Biochemist: The target is a putative NTP binding protein containing a STAS domain, from Gammaproteobacteria.

Target sequence: MSGLNIIDKGAGHYLVEGDLTFATIDKQTVKSLSFLTAYKEITLDLGQVRNTDSAGLALMIEWIKYCRAKRTLLRFSNVPKQLLSMARLSGFDQDAHFAVHLG

Starting binder: MDNFYDSIEEIIKRLIKRFKKTKDKEERGETLREMYQLLRIMIKLYGDDEENRKEIEEIKKEIEKLKKEFENQ

Computed backbone of the complex, before any changes:
Amino acid sequence: MSGLNIIDKGAGHYLVEGDLTFATIDKQTVKSLSFLTAYKEITLDLGQVRNTDSAGLALMIEWIKYCRAKRTLLRFSNVPKQLLSMARLSGFDQDAHFAVHLG
Amino acid sequence: MDNFYDSIEEIIKRLIKRFKKTKDKEERGETLREMYQLLRIMIKLYGDDEENRKEIEEIKKEIEKLKKEFENQ
Repeated sequence: MSGLNIIDKGAGHYLVEGDLTFATIDKQTVKSLSFLTAYKEITLDLGQVRNTDSAGLALMIEWIKYCRAKRTLLRFSNVPKQLLSMARLSGFDQDAHFAVHLG
Repeated sequence: MDNFYDSIEEIIKRLIKRFKKTKDKEERGETLREMYQLLRIMIKLYGDDEENRKEIEEIKKEIEKLKKEFENQ
């Protein structure tokens, strides 16, 4: 039974692992945003995400909005193709956080 | 209100717009599937809040309308 973990690897690099889905995203997940201000530049590595859905996309959008408001430079790495497909379908394919992975 | 609620709502609105503009049946089906996934998380996190219930029900009704349009296509 996999949850969702966000692991501080140091120097602004975080590993997101497990399921990024409706099942694992709860109120604690959406309110736990303070790690996004621990560094001026943050990379969230999604390479260990096993399953995702559009709730996962919504959380990524929330992270983007929070970082923008806090002036944190946010990057994603190893974004699953499923998330990129959902981002394109939802009209986020021109947003720099997704566009760098699409082309 | 809650920022995550607003983020979900933003994505749903974009998907509705995409559904209405695209002629591709596969894309229409996929946008509808994503809308329902987003509705599920919206209800899971916010469905017990009396102030959100009316808006969530309105969103649900709009998605159901699009589902019927898709099924009649």

Structural biologist: All the structures and outcomes we discuss are computed predictions, not experimental measurements.

Biochemist: The first candidate carries the replacement I41V. How would you characterise its effect on binding?

Structural biologist: Unfavourable: predicted binding suffers relative to the reference, meaning the best design so far, here the starting one. Ile41, on the binder's second helix, rests against the target's Phe22, Ile25 and Ala55. Valine, one carbon shorter, reaches only Phe22 and probably leaves this hydrophobic patch underfilled.

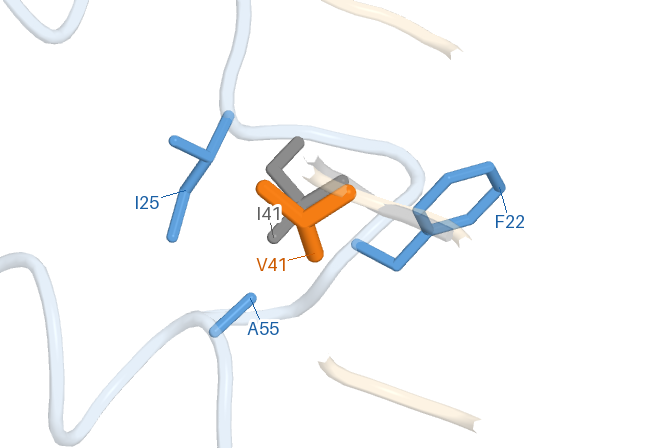
I41V beside target Phe22, Ile25 and Ala55, with the old side chain gray, the new one orange and target residues blue. Dashes in these pictures mark polar contacts in a single prediction; the description keeps to bonds found in a majority of the models.

Biochemist: Does binding go down with E27S?

Structural biologist: No, it is predicted to stay about level. Glu27, on the second helix, lies against target Leu89, which the small serine only grazes. Binder Glu30 also loses touch with Leu89, and Arg18 loses its hydrogen bond to the target's Arg88 backbone. These contacts seem dispensable, but with no gain, Glu27 stays.

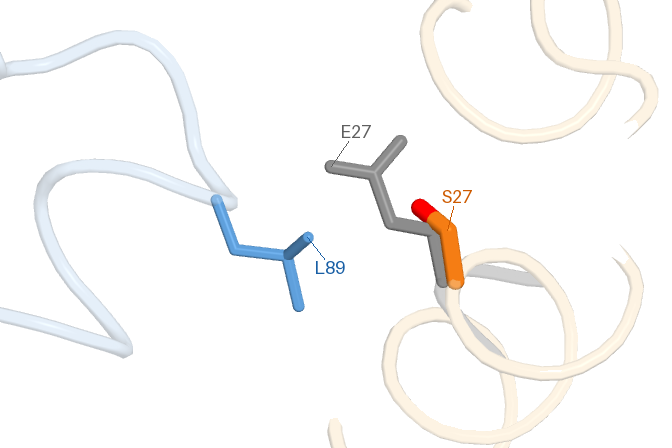
E27S next to target Leu89.

Biochemist: True or false: the R18F candidate binds less tightly than the reference.

Structural biologist: False; predicted binding is roughly equal. Arg18, on the first helix, hydrogen-bonds to the backbone of target Arg88 and leans on Leu89. Phenylalanine cannot make that bond but keeps the leucine contact, so a nonpolar surface may be enough here. The reference is unchanged.

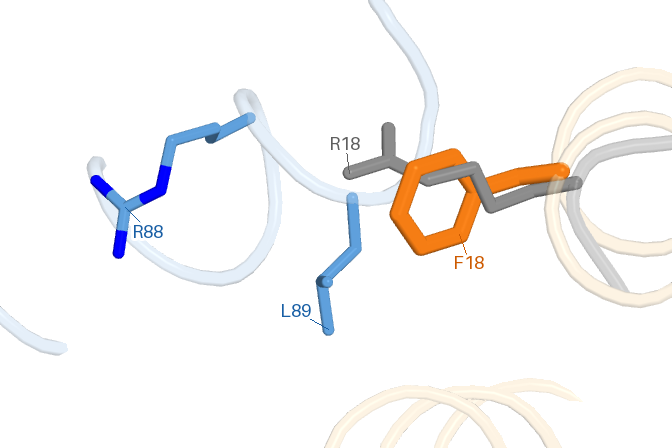
R18F with target Arg88 and Leu89.

Biochemist: What do you predict for complex formation with L38V?

Structural biologist: It is predicted to be disfavoured. Leu38, on the second helix, sits against target Ser54, and valine scarcely reaches it. Elsewhere, binder Phe4 loses target Ile25, while Arg18 and Glu30 lose Leu89. The shorter side chain may seat the binder less snugly, so Leu38 stays.

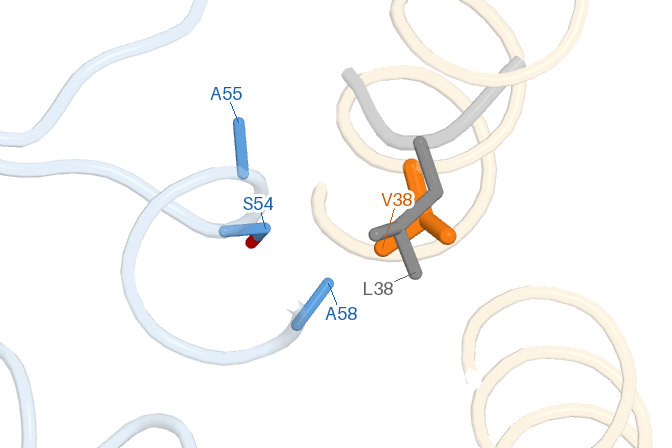
L38V near target Ser54, Ala55 and Ala58.

Biochemist: Does the E30D candidate bind more tightly than the reference?

Structural biologist: No, modelled binding is essentially unchanged. Glu30, on the second helix, touches target Leu89, and aspartate does too. Keeping both the charge and the contact probably explains why the lost methylene matters little. The replacement is not carried forward.

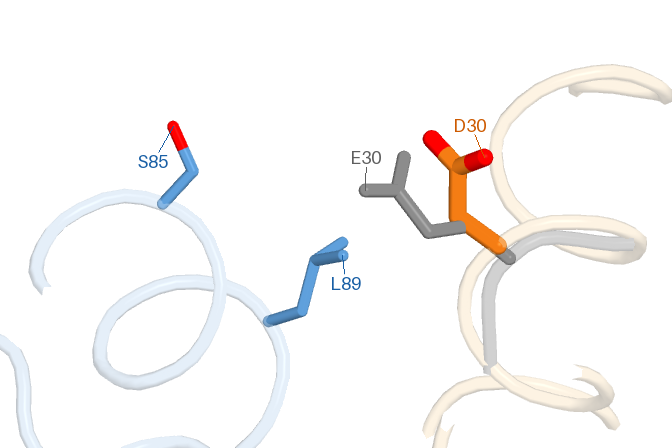
E30D alongside target Ser85 and Leu89.

Biochemist: What does S7N do to affinity?

Structural biologist: Nothing meaningful; predicted affinity holds steady. Ser7, on the first helix, hydrogen-bonds to target Glu62 and Lys65. Asparagine keeps those bonds and adds close contact with Ile61 and Lys65, but binder Gln37 loses its hydrogen bonds to target Ser54. Gains and losses may cancel, and Ser7 remains.

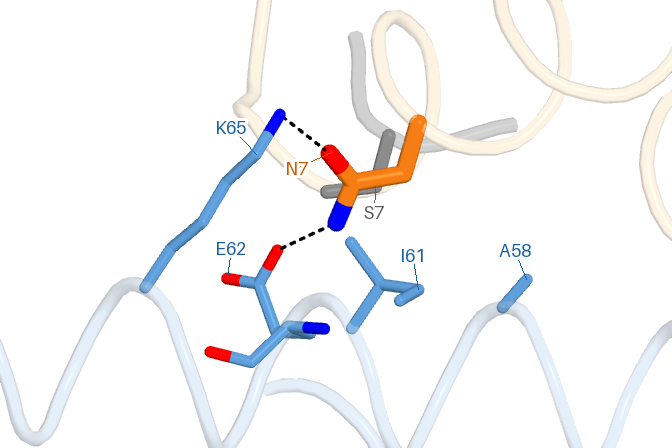
S7N among target Ala58, Ile61, Glu62 and Lys65.

Biochemist: How would you characterise the effect of L45Q?

Structural biologist: Strongly unfavourable: predicted binding suffers badly. Leu45, on the second helix, lies against target Asp26 and Lys27, where a loop meets a helix. Glutamine keeps these contacts and adds hydrogen bonds with the Ile25 backbone and with Lys27. However, binder Ile41 loses contact with Ile25, and Lys44 loses its bond to that backbone. I infer that the new polar bonds cannot make up for leucine's nonpolar bulk.

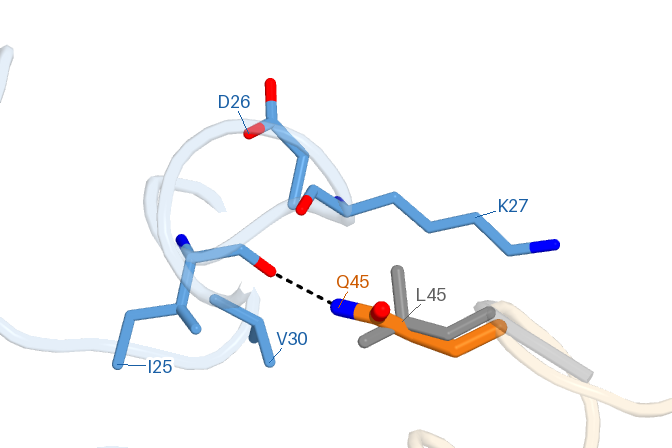
L45Q with target Ile25, Asp26, Lys27 and Val30.

Biochemist: Does binding drop after L38M?

Structural biologist: No, it stays level in the prediction. Methionine rests against target Ser54 as leucine does. Being long and nonpolar, it plausibly fills space that valine leaves empty. Binder Asp49 gains a salt bridge to target Lys27, while Arg18 and Glu27 lose Leu89. With no net benefit, the reference keeps leucine.

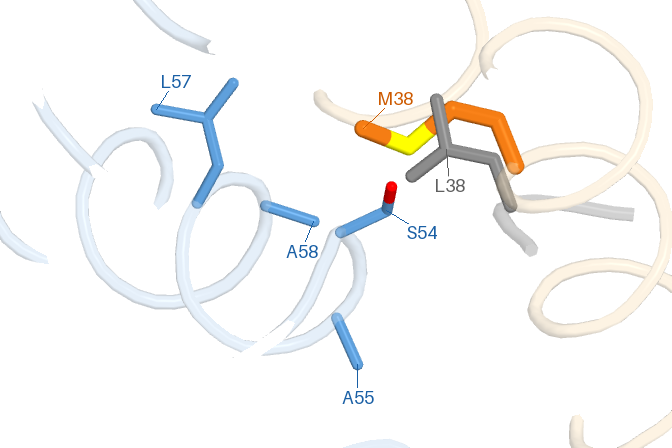
L38M near target Ser54, Ala55, Leu57 and Ala58.

Biochemist: True or false: L45A binds less tightly than the reference.

Structural biologist: True, it is predicted to bind far less tightly. Alanine gives up leucine's contacts with target Asp26 and Lys27 and merely brushes Phe22. Together with the glutamine result, this suggests that binder position 45 needs both size and hydrophobic character.

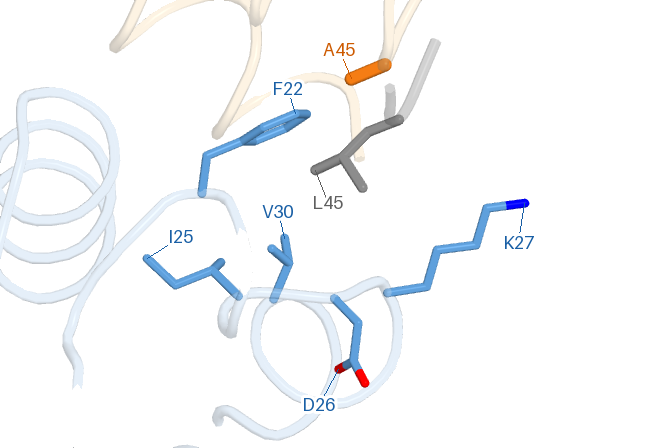
L45A with target Phe22, Ile25, Asp26, Lys27 and Val30.

Biochemist: What is the outlook for complex formation with R40Y?

Structural biologist: It is predicted to be disfavoured. Arg40, on the second helix, lies against target Phe22. One might expect an aromatic ring to pair well with it, yet tyrosine finds no lasting contact with the target. The bulky, rigid ring may be unable to settle there, and Arg40 stays.

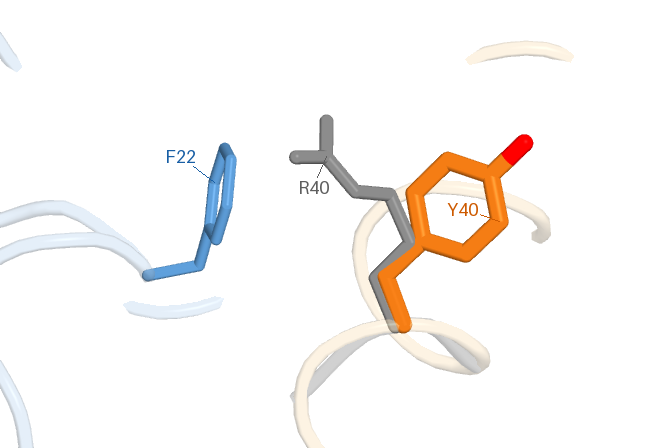
R40Y beside target Phe22.

Biochemist: Does I11W bind more tightly than the reference?

Structural biologist: No; predicted binding is much weaker. Ile11, on the first helix, nestles among target Leu57, Ala58, Ile61 and Phe92. Tryptophan touches all of these and Ser90 as well, but binder Arg14 loses Ser90 and its bond to the Gly91 backbone, and Leu15 loses Leu89. The large ring probably overfills this hydrophobic site and displaces its neighbours.

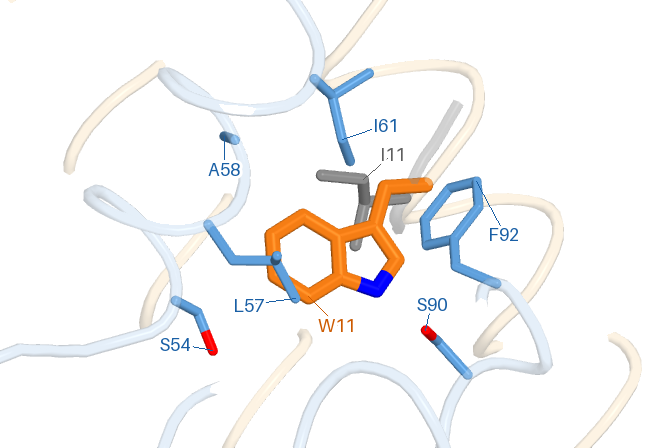
I11W among target Leu57, Ala58, Ile61, Ser90 and Phe92.

Biochemist: What does E34M do to affinity?

Structural biologist: It raises the predicted affinity, and this candidate becomes the reference. Glu34, on the second helix, touches target Met86 and hydrogen-bonds through its own backbone to Ser54. Methionine keeps those interactions and also fits against Ser54 and Leu89. An uncharged side chain probably suits this largely nonpolar spot better than a carboxylate. Meanwhile, binder Glu10 reaches target Phe92, and Arg14 trades its Gly91 bond for a salt bridge to Asp95.

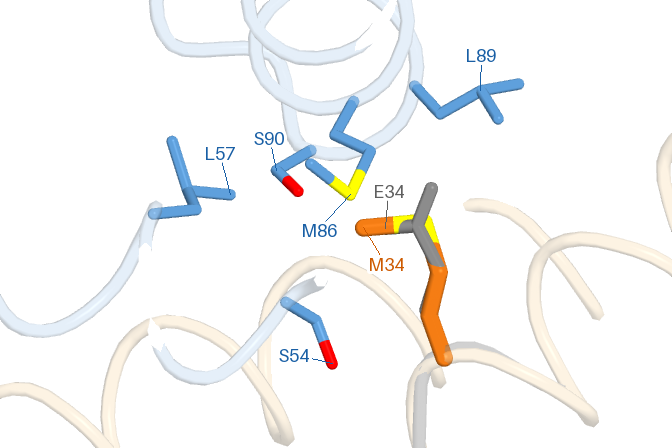
E34M with target Ser54, Leu57, Met86, Leu89 and Ser90.

Biochemist: Starting from that reference, how would you characterise M34H?

Structural biologist: Neutral: predicted binding is about the same. Histidine keeps target Met86, loses Leu89 and hydrogen-bonds to Ser54 through its side chain. The new Glu10 and Arg14 contacts disappear too, so they are unlikely to explain methionine's advantage. Since histidine is mostly uncharged, shedding glutamate's charge may be what counts. Met34 stays.

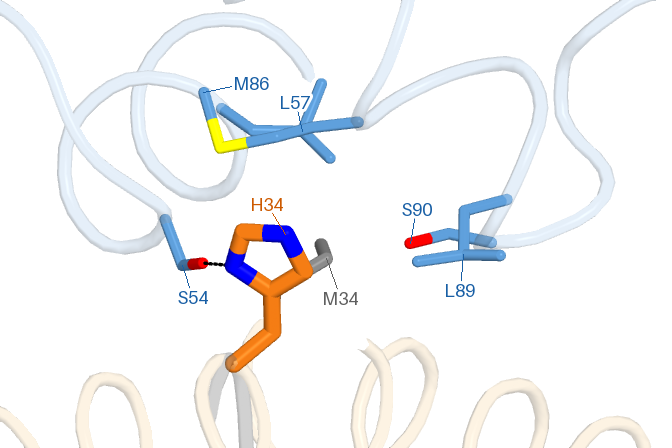
M34H with target Ser54, Leu57, Met86, Leu89 and Ser90.

Biochemist: Does binding go down with L38H?

Structural biologist: Yes, it is predicted to fall. Histidine keeps leucine's contact with target Ser54 and adds a hydrogen bond to its backbone, but binder Met34 loses its hold on that serine. A polar ring seems a poor substitute for a long aliphatic side chain here.

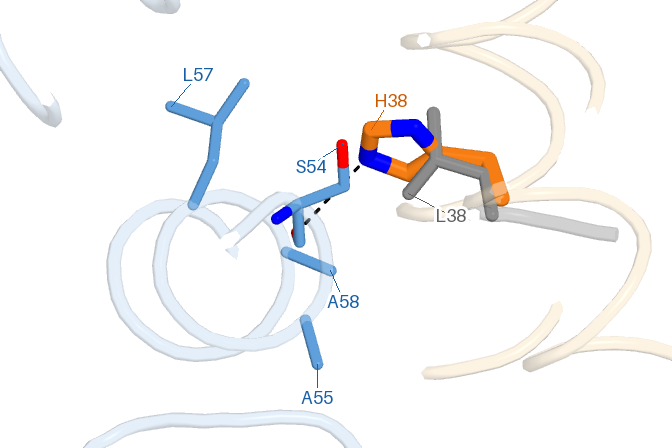
L38H near target Ser54, Ala55, Leu57 and Ala58.

Biochemist: True or false: with Met34 in place, R18F binds less tightly than the reference.

Structural biologist: False; predicted binding is again roughly equal. Phenylalanine keeps target Leu89 and forgoes the hydrogen bond to the Arg88 backbone, with nothing else shifting. That strengthens the inference that the bond contributes little. Arg18 is retained.

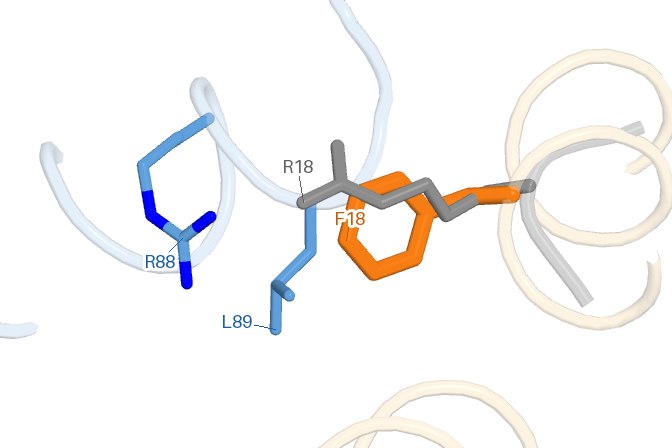
R18F in the Met34 binder, with target Arg88 and Leu89.

Biochemist: What do you predict for complex formation with Q37E?

Structural biologist: It is predicted to be favoured, making this the new reference. Gln37, on the second helix, hydrogen-bonds to the side chain and backbone of target Ser54. Glutamate keeps those bonds and also presses against the serine. A carboxylate is a strong hydrogen-bond acceptor, which may help. But it sits near the like charge of target Asp53, and binder Met34 loses Ser54, so the contacts do not fully explain the gain.

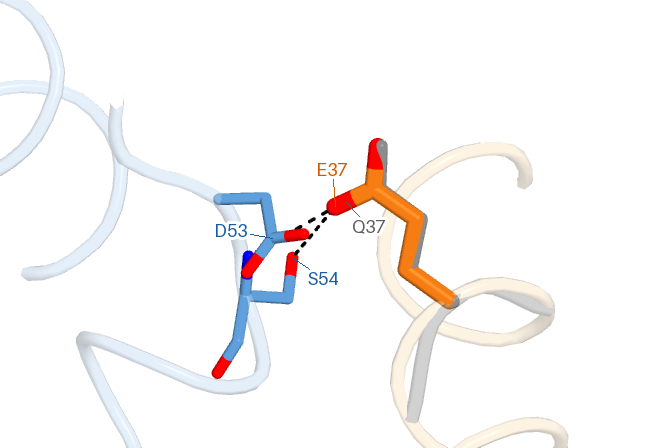
Q37E beside target Asp53 and Ser54.

Biochemist: Does F4R bind more tightly than this reference?

Structural biologist: No; modelled binding is weaker. Phe4, early in the first helix, lies against target Val30, Ala58, Leu59 and Glu62. Arginine makes no persistent target contact, even with that glutamate available, and binder Ser7 loses its bond to target Lys65. The mostly hydrophobic patch probably suits an aromatic ring better than a charged group that is costly to bury.

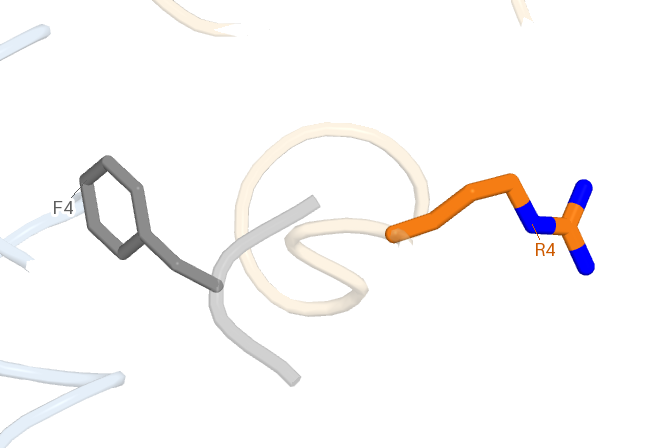
F4R, with the old binder laid onto the new pose and no target residue close enough to be drawn.

Biochemist: What does R40N do to affinity?

Structural biologist: Very little; predicted affinity holds steady. Asparagine maintains the contact with target Phe22 that arginine makes and tyrosine loses. Staying against that ring therefore seems to matter more than positive charge. The reference keeps Arg40.

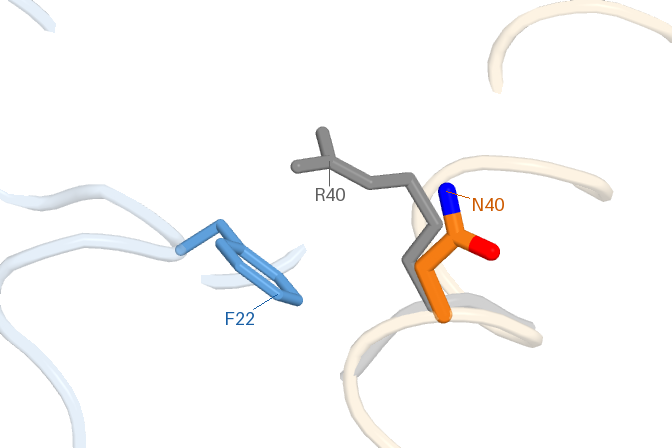
R40N beside target Phe22.

Biochemist: How would you characterise the effect of L38N?

Structural biologist: Unfavourable: predicted binding suffers. Asparagine exchanges leucine's close fit against target Ser54 for a hydrogen bond, while binder Glu37 loses its bond to that serine's side chain. The two may compete for it. As with histidine, a hydrogen bond apparently does not repay the loss of a long nonpolar side chain.

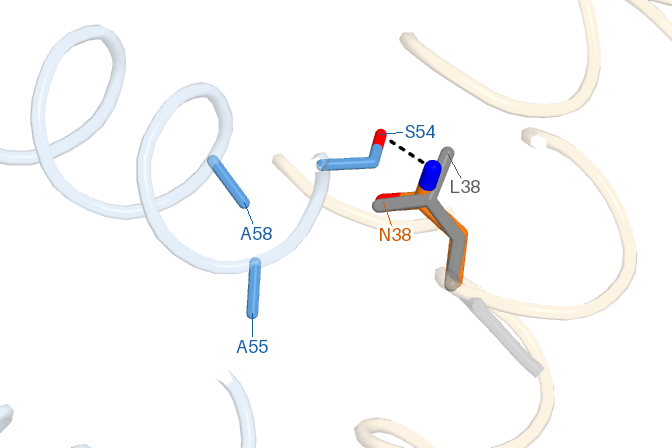
L38N near target Ser54, Ala55 and Ala58.

Biochemist: Which design comes out best overall?

Structural biologist: The one carrying E34M and Q37E, which is predicted to bind better than the starting design and has a confidently modelled interface.

Final binder: MDNFYDSIEEIIKRLIKRFKKTKDKEERGETLRMMYELLRIMIKLYGDDEENRKEIEEIKKEIEKLKKEFENQ

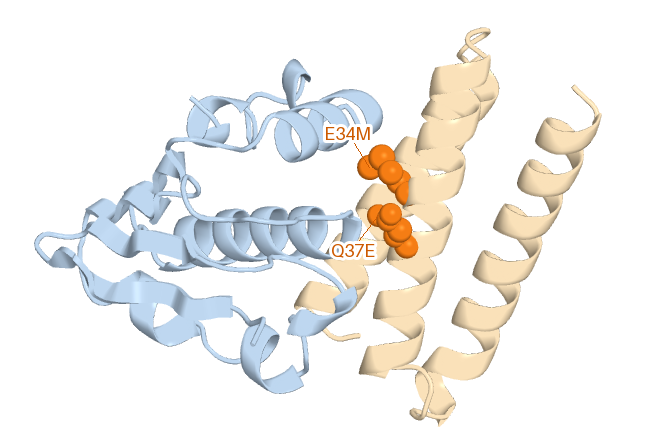
The whole final complex, with the target pale blue, the binder pale orange and the side chains that differ from the start as orange spheres.

Biochemist: So what does this target want from a binder?

Structural biologist: The predictions favour well-fitted nonpolar side chains along both binder helices. On the first, they favour Phe4 against the target's Val30, Ala58 and Leu59, and Ile11 among Leu57, Ala58 and Phe92. On the second, they favour leucine or methionine at 38 against target Ser54, Ile41 against Phe22 and Ala55, and Leu45 against Asp26 and Lys27. Positions 11 and 45 show the largest predicted losses when changed.

Near target Met86, binder position 34 does best with methionine or histidine, probably because they lack glutamate's charge. At 37, glutamate bonding to target Ser54 is preferred to glutamine. Positions 7, 18, 27 and 30 tolerate the replacements considered, and 40 accepts arginine or asparagine against target Phe22.

The predictions argue against arginine at 4, tryptophan at 11, tyrosine at 40, shorter side chains at 38, 41 or 45, and polar ones at 38 or 45, even when they bring new hydrogen bonds.